Swapping side chains on a minibinder against a DUF192 protein

A lone histidine sits among the arginines of this site, just past the end of a short strand. The target is a DUF192 domain-containing protein from Gammaproteobacteria, and the binder is a 73-residue minibinder. All structures and binding effects here were computed with a model, and none was measured.

Target sequence: MREGLVELRSINEEAITLPVRIAETAIQRRSGFQDVCPELMRHWSILFMFERDVTAEFHMRRVAEALDIAFVGADGRILDVQNMQPASTTGGSRRYTTKGSFRYALEASAGRLRKIALRPGDWRFERLSTLAP

Starting binder: MFNFNIKMKESDGEKSAFFEITDEDGRVVIDILIFLKDGKPDEVSLAVYEDYGLSPEEIDELVEKALELVKKQ

This is the structural model for those sequences.
Amino acid sequence: MREGLVELRSINEEAITLPVRIAETAIQRRSGFQDVCPELMRHWSILFMFERDVTAEFHMRRVAEALDIAFVGADGRILDVQNMQPASTTGGSRRYTTKGSFRYALEASAGRLRKIALRPGDWRFERLSTLAP
Amino acid sequence: MFNFNIKMKESDGEKSAFFEITDEDGRVVIDILIFLKDGKPDEVSLAVYEDYGLSPEEIDELVEKALELVKKQ
């Protein structure tokens, strides 16, 4: 996965820059946080990128700790934010999705998105910068 | 009309089949991920590309065909 920076802007014009790993191929998106140790999960954020608007389901199979997920439209608006629980707590069958289509999904350790009060209407996805190889 | 590009994977005893389904021009219309339990399909996860405009019925037909192909593996 490539590395990048996501700039989020609030309605109060505050900006936050979040380092991300970019899941931009189907294989990378399928992997996500699977088999990532808890220590790395707490430091990583993953940005799922799609080339086109999509409806998709996210799972927590072999994901060690809870995650927050933010669904983002092509225009950068935050559409929905949810908490996802480890498969061991839900029996492994739970799928997470949002109503309507989206272009991006941002995953981070549970509580990290909450610390910045990331929610629909208050923040937007303003910029994605990829780090040069 | 649609091409079913299958990839089987096994990790930690968990098997899955991933289908990248493309049209005649090679454009991806749906991704289908099928998890296996005891050699049988257990759960299905989809990524549906909205600009292609598949109907719910078309999606169900593609999923059924993917399930059949998994059973032939």
């Amino acid at each position: 996965m490539r590395e990048g920076l996501v700039e989020l802007r609030s309605i109060n014009e505050e900006a936050i820059t979040l380092p991300v790993r970019i899941a931009e191929t189907a294989i990378q998106r399928r992997s996500g946080f699977q088999d990532v140790c808890p220590e790395l999960m707490r430091h990583w954020s993953i940005l799922f990128m799609f080339e086109r608007d999509v409806t998709a389901e996210f799972h927590m199979r072999r994901v060690a700790e809870a995650l927050d997920i933010a669904f983002v439209g092509a225009d950068g608006r935050i559409l929905d934010v949810q908490n996802m629980q480890p498969a061991s707590t839900t029996g492994g069958s739970r799928r997470y999705t949002t109503k309507g289509s989206f272009r991006y999904a941002l995953e981070a350790s549970a509580g990290r998105l909450r610390k910045i009060a990331l929610r629909p209407g208050d923040w937007r996805f303003e910029r994605l910068s990829t780090l040069a190889p | 009309m649609f091409n079913f590009n299958i990839k089987m994977k096994e990790s930690d005893g968990e098997k899955s089949a991933f289908f990248e389904i493309t049209d005649e021009d090679g454009r991806v219309v749906i991704d289908i991920l099928i998890f296996l339990k005891d050699g049988k399909p257990d759960e299905v996860s989809l990524a549906v590309y909205e600009d292609y405009g598949l109907s719910p019925e078309e999606i169900d037909e593609l999923v059924e065909k993917a399930l059949e192909l998994v059973k032939k593996q």

Each variant was made from the running best and compared with it. Swapped residues always belong to the binder.

1. Phe18 to Gln in strand 2 came with Phe35 to Trp in strand 3. The starting binder had no reliable placement on the target, so neither phenylalanine had assignable contacts. The calculation was indifferent to the pair. The placement stayed uncertain, and the start remained the running best.

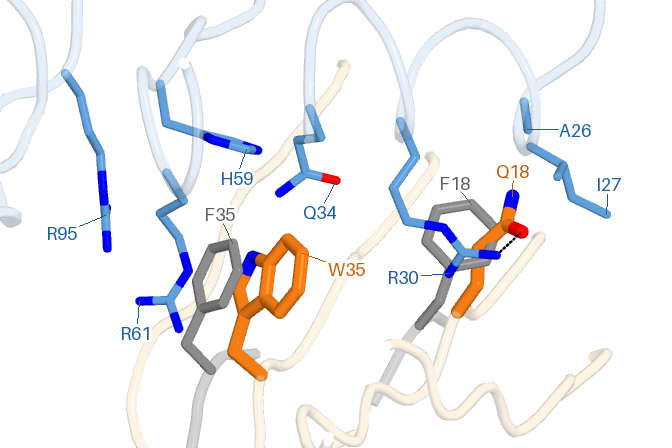
Phe18 to Gln and Phe35 to Trp near target Arg30, His59 and Arg61, with old side chains gray, new ones orange and target residues blue. Here and below, any dashes link polar atoms that lie close in one sampled model; only those that persist from model to model count as bonds in the text.

2. Glu43 to His changed a strand 4 residue with no known partner. The swap was disfavored and dropped. Losing an acid may be costly against an arginine-rich site, but there was no dependable pose to support that idea.

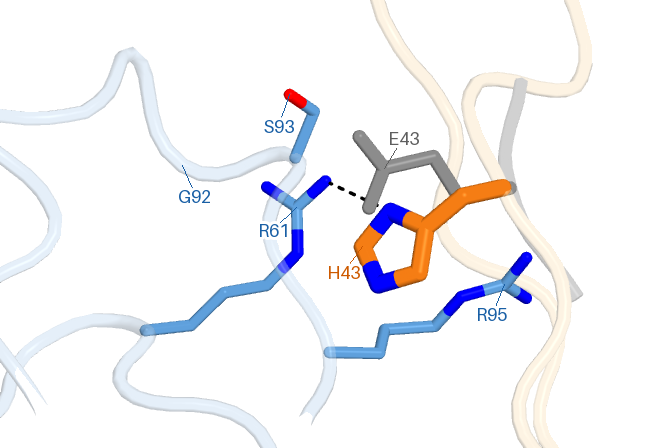
Glu43 to His, with target Arg61, Ser93 and Arg95.

3. Glu43 to Asp and Tyr49 to Glu altered two strand 4 residues whose contacts were likewise unknown. The calculation disfavored the combination. With the binder still unplaced, neither the shorter acid nor the lost ring could be blamed.

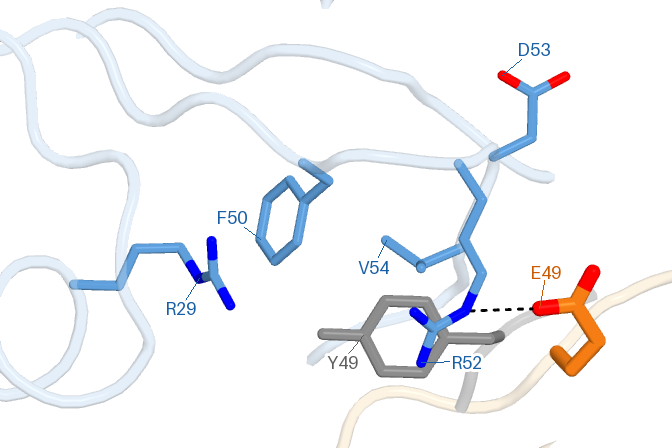
Tyr49 to Glu, with target Arg29, Arg52 and Val54.

4. Glu50 to Val replaced a loop acid just after strand 4, again without defined contacts. This variant was favored and became the running best. The binder now had a credible pose, in which Val50 made a backbone hydrogen bond with target Asp53 and rested against target Asp53, Val54 and Ser101. Valine probably suited this spot because it offered a compact nonpolar surface and removed a negative charge beside an aspartate.

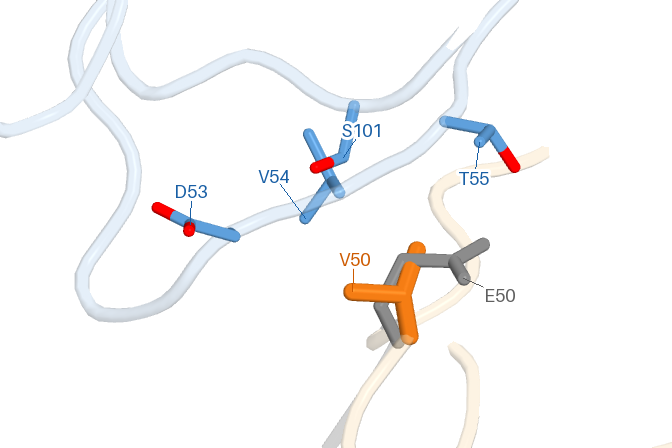
Glu50 to Val, with target Asp53, Val54 and Ser101.

5. Phe35 to Tyr was paired with Ser45 to Phe in strand 4. Phe35 had leaned on target Arg30 and Arg61, while Ser45 only grazed target Glu57. The calculation favored the pair, and both were kept. Tyr35 hydrogen-bonded to target Gln34 and His59 and lay against His59 and Arg61, while Phe45 met target His59 and Arg95. Binder Leu46 also gained a backbone hydrogen bond to target Glu57, and binder Ala47 reached target Ala56. Two rings around the histidine plausibly seated the strand better, though their contributions were not separated here.

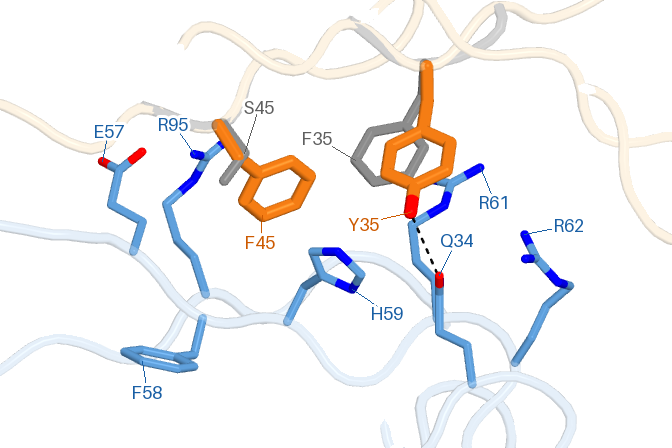
Phe35 to Tyr and Ser45 to Phe on superposed binders, with target Gln34, His59, Arg61 and Arg95.

6. Two loop swaps, Asp12 to Lys and Arg27 to Lys, accompanied Asp31 to Glu in strand 3. Asp12 and Arg27 had each faced a like charge, target Asp35 and Arg52 respectively, and Asp31 had formed a salt bridge with target Arg29. The set was favored and carried forward. Lys12 lay against target Asp35 and Arg62, the other two kept their partners, and binder Lys7 lost its packing against target Ile27. Relief of repulsion at position 12 is a reasonable guess, but that swap was not isolated.

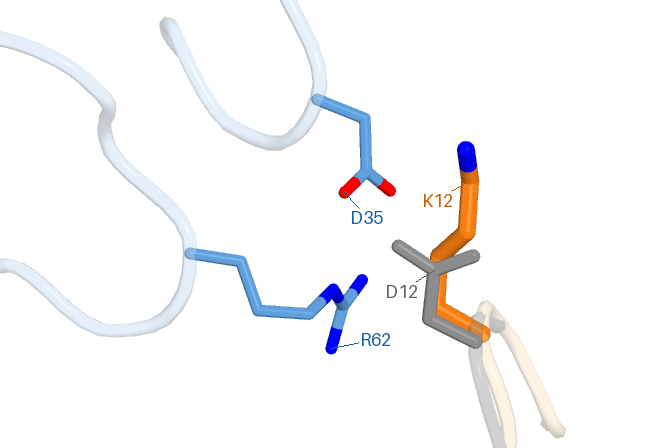
Asp12 to Lys, with target Asp35 and Arg62.

7. This variant combined Lys7 to Arg in strand 1, Lys27 to Leu and Tyr35 to Asp. Lys7 had brushed target Ile27, Lys27 had touched target Arg52, and Tyr35 had engaged target Gln34, His59 and Arg61. The calculation disfavored it. Arg7 and Leu27 kept the same neighbors, while the new aspartate made only a salt bridge with target Arg61. Binder Asp42 lost its own bridge to that arginine, and the contacts gained by binder Leu46 and Ala47 in variant 5 disappeared. A charge pair was probably poor compensation for the ring.

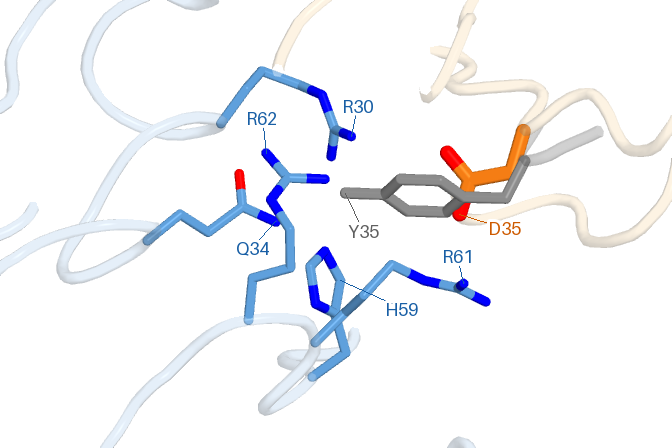
Tyr35 to Asp, with target Gln34, His59 and Arg61.

8. Tyr35 to Phe removed just the hydroxyl from a residue that hydrogen-bonded to target Gln34 and His59. The result was essentially unchanged, so tyrosine stayed. Phe35 still pressed against target His59 and Arg61, although both hydrogen bonds went, as did one from binder Ser11 to target Asp35. The ring therefore seemed to matter more than its hydroxyl, which also points toward Phe45 as the useful swap in variant 5.

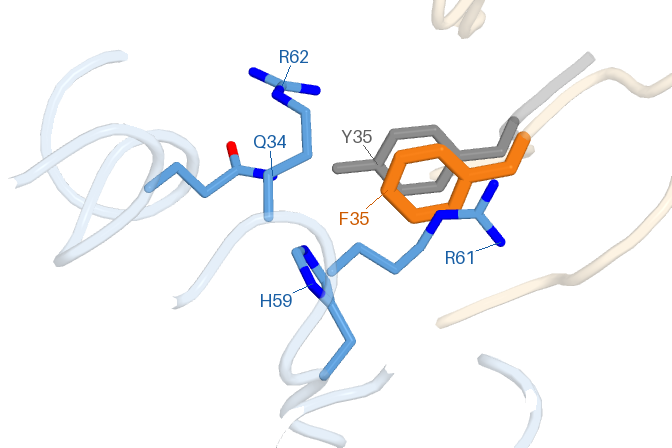
Tyr35 to Phe, with target Gln34, His59 and Arg61.

9. Leu46 to His changed a strand 4 residue that held target Glu57 through its backbone. The calculation neither favored nor disfavored it, and it was not kept. His46 preserved those hydrogen bonds and added packing against the glutamate, which apparently counted for little beside the main-chain pairing.

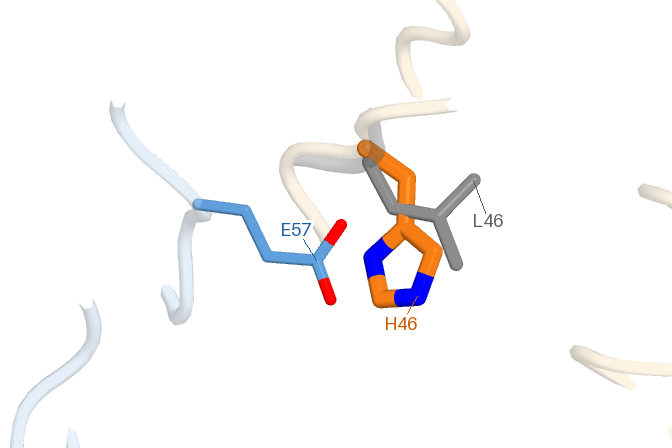
Leu46 to His, with target Glu57.

10. Tyr35 to Asn and Phe45 to Pro replaced both rings flanking target His59. Tyr35 had also contacted target Gln34 and Arg61, and Phe45 target Glu57 and Arg95. This pair was strongly disfavored, and the binder could no longer be placed reliably. Proline lacks a backbone NH and fits strands poorly, so it may have distorted strand 4 just as the aromatic packing was removed.

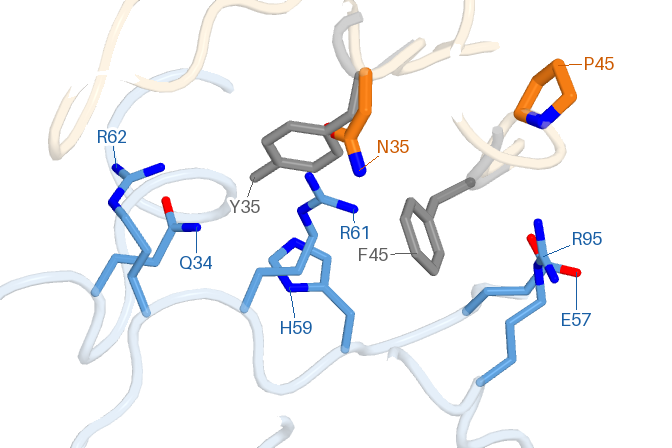
Tyr35 to Asn and Phe45 to Pro on superposed binders, with target Glu57, His59, Arg61 and Arg95.

11. Tyr49 to Met exchanged a ring that hydrogen-bonded to target Arg29 and lay across target Arg52 and Val54. The calculation disfavored the swap. Methionine kept both packing partners but lost the hydrogen bond, suggesting that the hydroxyl, the flat rigid ring or both were useful here.

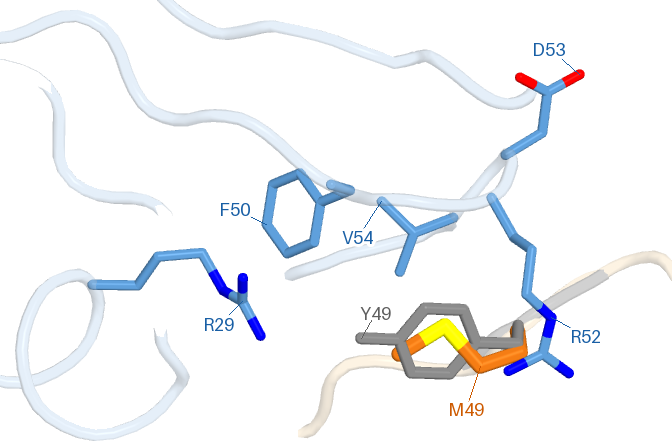
Tyr49 to Met, with target Arg29, Arg52 and Val54.

12. Leu46 to Lys and Ala47 to Thr changed neighbors in strand 4. Leu46 had paired with the backbone of target Glu57, and Ala47 had touched only target Ala56. Favored by the calculation, this variant became the running best. Lys46 kept the backbone bonds and packed against target Glu57, and Thr47 reached target Phe50, Val54 and Ala56, though binder Ser11 lost its bond to target Asp35. Similar packing by His46 had achieved little, so the strand-friendly threonine may have helped by covering the nonpolar patch. Lysine's charge beside the glutamate could also have contributed.

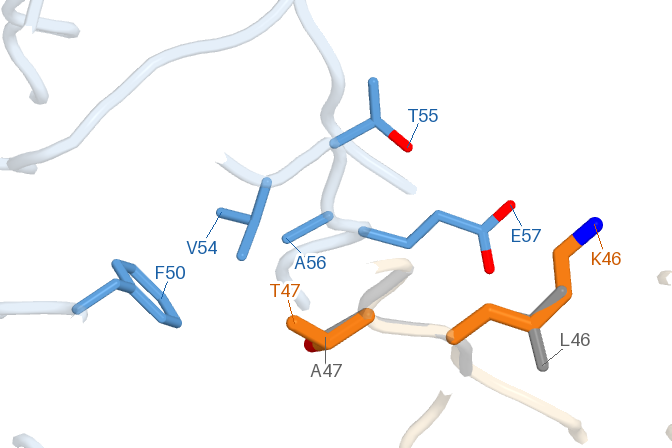
Leu46 to Lys and Ala47 to Thr, with target Phe50, Val54, Ala56 and Glu57.

13. Ser11 to His, Glu14 to Asp and Val48 to Ser fell in strands 1, 2 and 4. Ser11 had hydrogen-bonded to target Arg62, Glu14 had bridged target Arg61 and Arg62, and Val48 had paired with the backbone of target Thr55. The trio was disfavored. His11 bonded to target Asp35 instead, and the other two kept their contacts. Binder Lys12 slipped off target Arg62, and binder Tyr35 lost its bond to target His59. Histidine's bulk or serine's weaker strand preference might explain the decline.

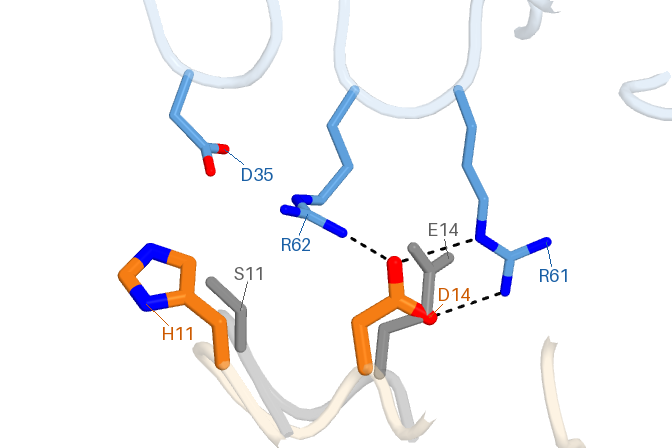
Ser11 to His and Glu14 to Asp, with target Asp35, Arg61 and Arg62.

14. Lys7 to Glu came with Glu14 to Asp. Lys7 had scarcely reached target Ile27, whereas Glu14 had held target Arg61 and Arg62. The calculation showed no real preference, and the running best stood. Glu7 gained a salt bridge with target Arg30 and Asp14 kept both bridges, but binder Lys12 left target Asp35 and binder Tyr35 lost its bond to target His59. Gains and losses may have canceled.

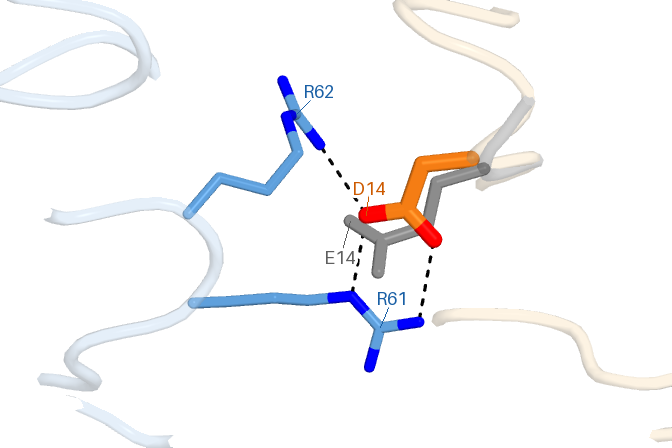
Glu14 to Asp, with target Arg61 and Arg62.

15. Glu14 to Asp was joined by Phe18 to Lys and the loop swap Val28 to Ser. Glu14 had bridged the same arginines, Phe18 had covered Ala26 and Arg30 on the target's helix, and the Val28 backbone had bonded to target Arg52. The calculation disfavored this set. The bridges and backbone bond survived, but Lys18 only skimmed the helix. Binder Ser16 gained a hydrogen bond to target Arg30, while binder positions 12, 14 and 46 lost some packing. Trading a ring for a positive charge beside an arginine is the likeliest cause, though unproven.

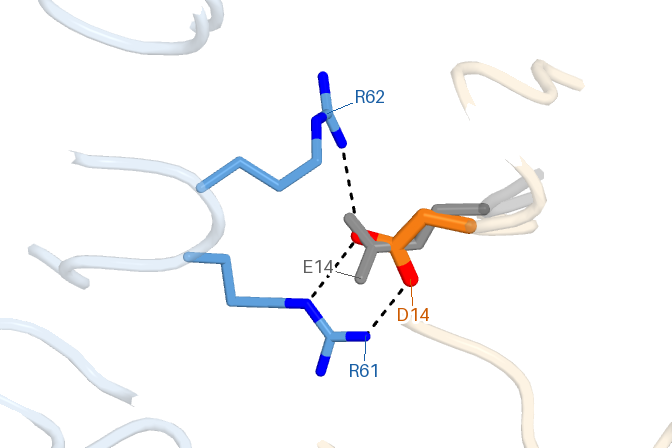
Glu14 to Asp beside target Arg61 and Arg62.

16. Lys7 to Ile, Lys12 to Met and Phe45 to Asn were made together. Lys7 had grazed target Ile27, Lys12 had touched target Asp35 and Arg62, and Phe45 had spanned target Glu57, His59 and Arg95. The variant was disfavored. Ile7 made no lasting contact, Met12 kept only the arginine, and Asn45 retained all three neighbors. Binder Ser11 regained its bond to target Asp35, but binder Lys9 came close to the like charge of target Arg30. That repulsion, the lost charge at position 12 or the smaller surface at position 45 could each have hurt.

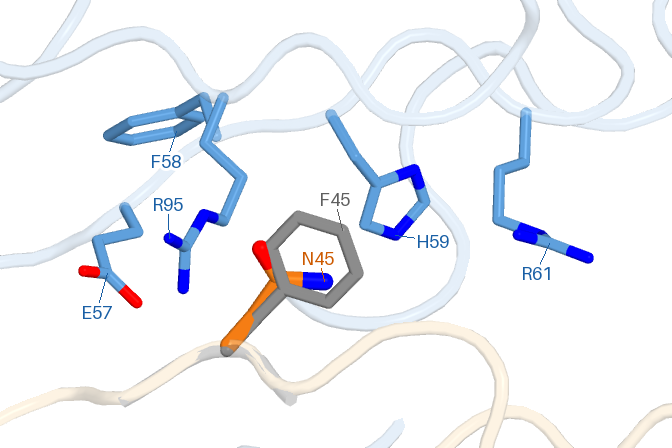
Phe45 to Asn, with target Glu57, His59 and Arg95.

17. Glu14 to Asp was combined with Lys71 to Leu in the binder's helix. Glu14 had paired with target Arg61 and Arg62, and Lys71 had no consistent target contact. The calculation rated the variant level with the running best, so neither swap was kept. Leu71 found no partner and Asp14 held both bridges, although hydrogen bonds from binder Ser11 to target Arg62 and binder Tyr35 to target His59 were lost. Either acid appeared adequate at position 14.

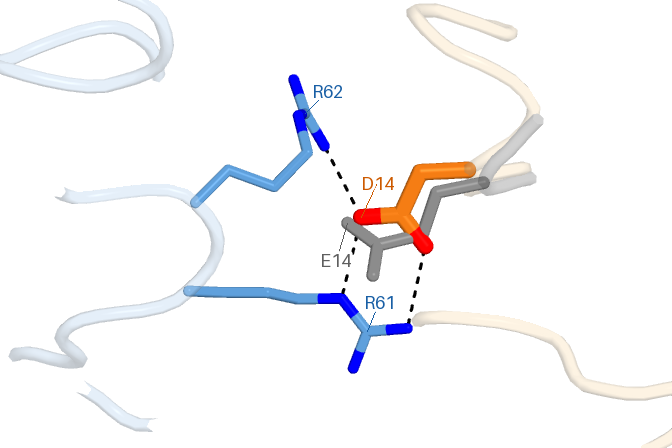
Glu14 to Asp, shown with target Arg61 and Arg62.

The best design overall was variant 12, which the calculation strongly favored over the start. It carried Asp12 to Lys, Arg27 to Lys, Asp31 to Glu, Phe35 to Tyr, Ser45 to Phe, Leu46 to Lys, Ala47 to Thr and Glu50 to Val.

Final binder: MFNFNIKMKESKGEKSAFFEITDEDGKVVIEILIYLKDGKPDEVFKTVYVDYGLSPEEIDELVEKALELVKKQ

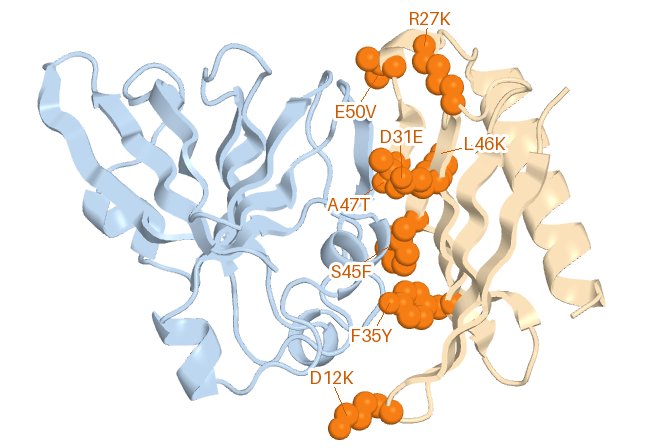
The final complex, with the target pale blue, the binder pale orange and side chains that differ from the start as orange spheres.

The predictions favored a binder that pairs its backbone at positions 46, 48 and 50 with target Glu57, Thr55 and Asp53. Along that stretch they preferred valine to glutamate at 50, tyrosine to methionine at 49, and lysine at 46 together with threonine at 47, which covered target Phe50, Val54 and Ala56. The favored designs flanked target His59 with aromatic rings at 35 and 45, with the hydroxyl at 35 optional, and set another ring at 18 against the target's helix.

Around this core, they met target Arg29, Arg61 and Arg62 with acids at binder positions 14, 31, 42 and 43, and placed lysine at 12 beside target Asp35. For predicted binding, the things to avoid appear to be acids facing the target's aspartates, proline in the pairing strand, and small polar or charged replacements for the interface rings, though much of that evidence came from combined swaps.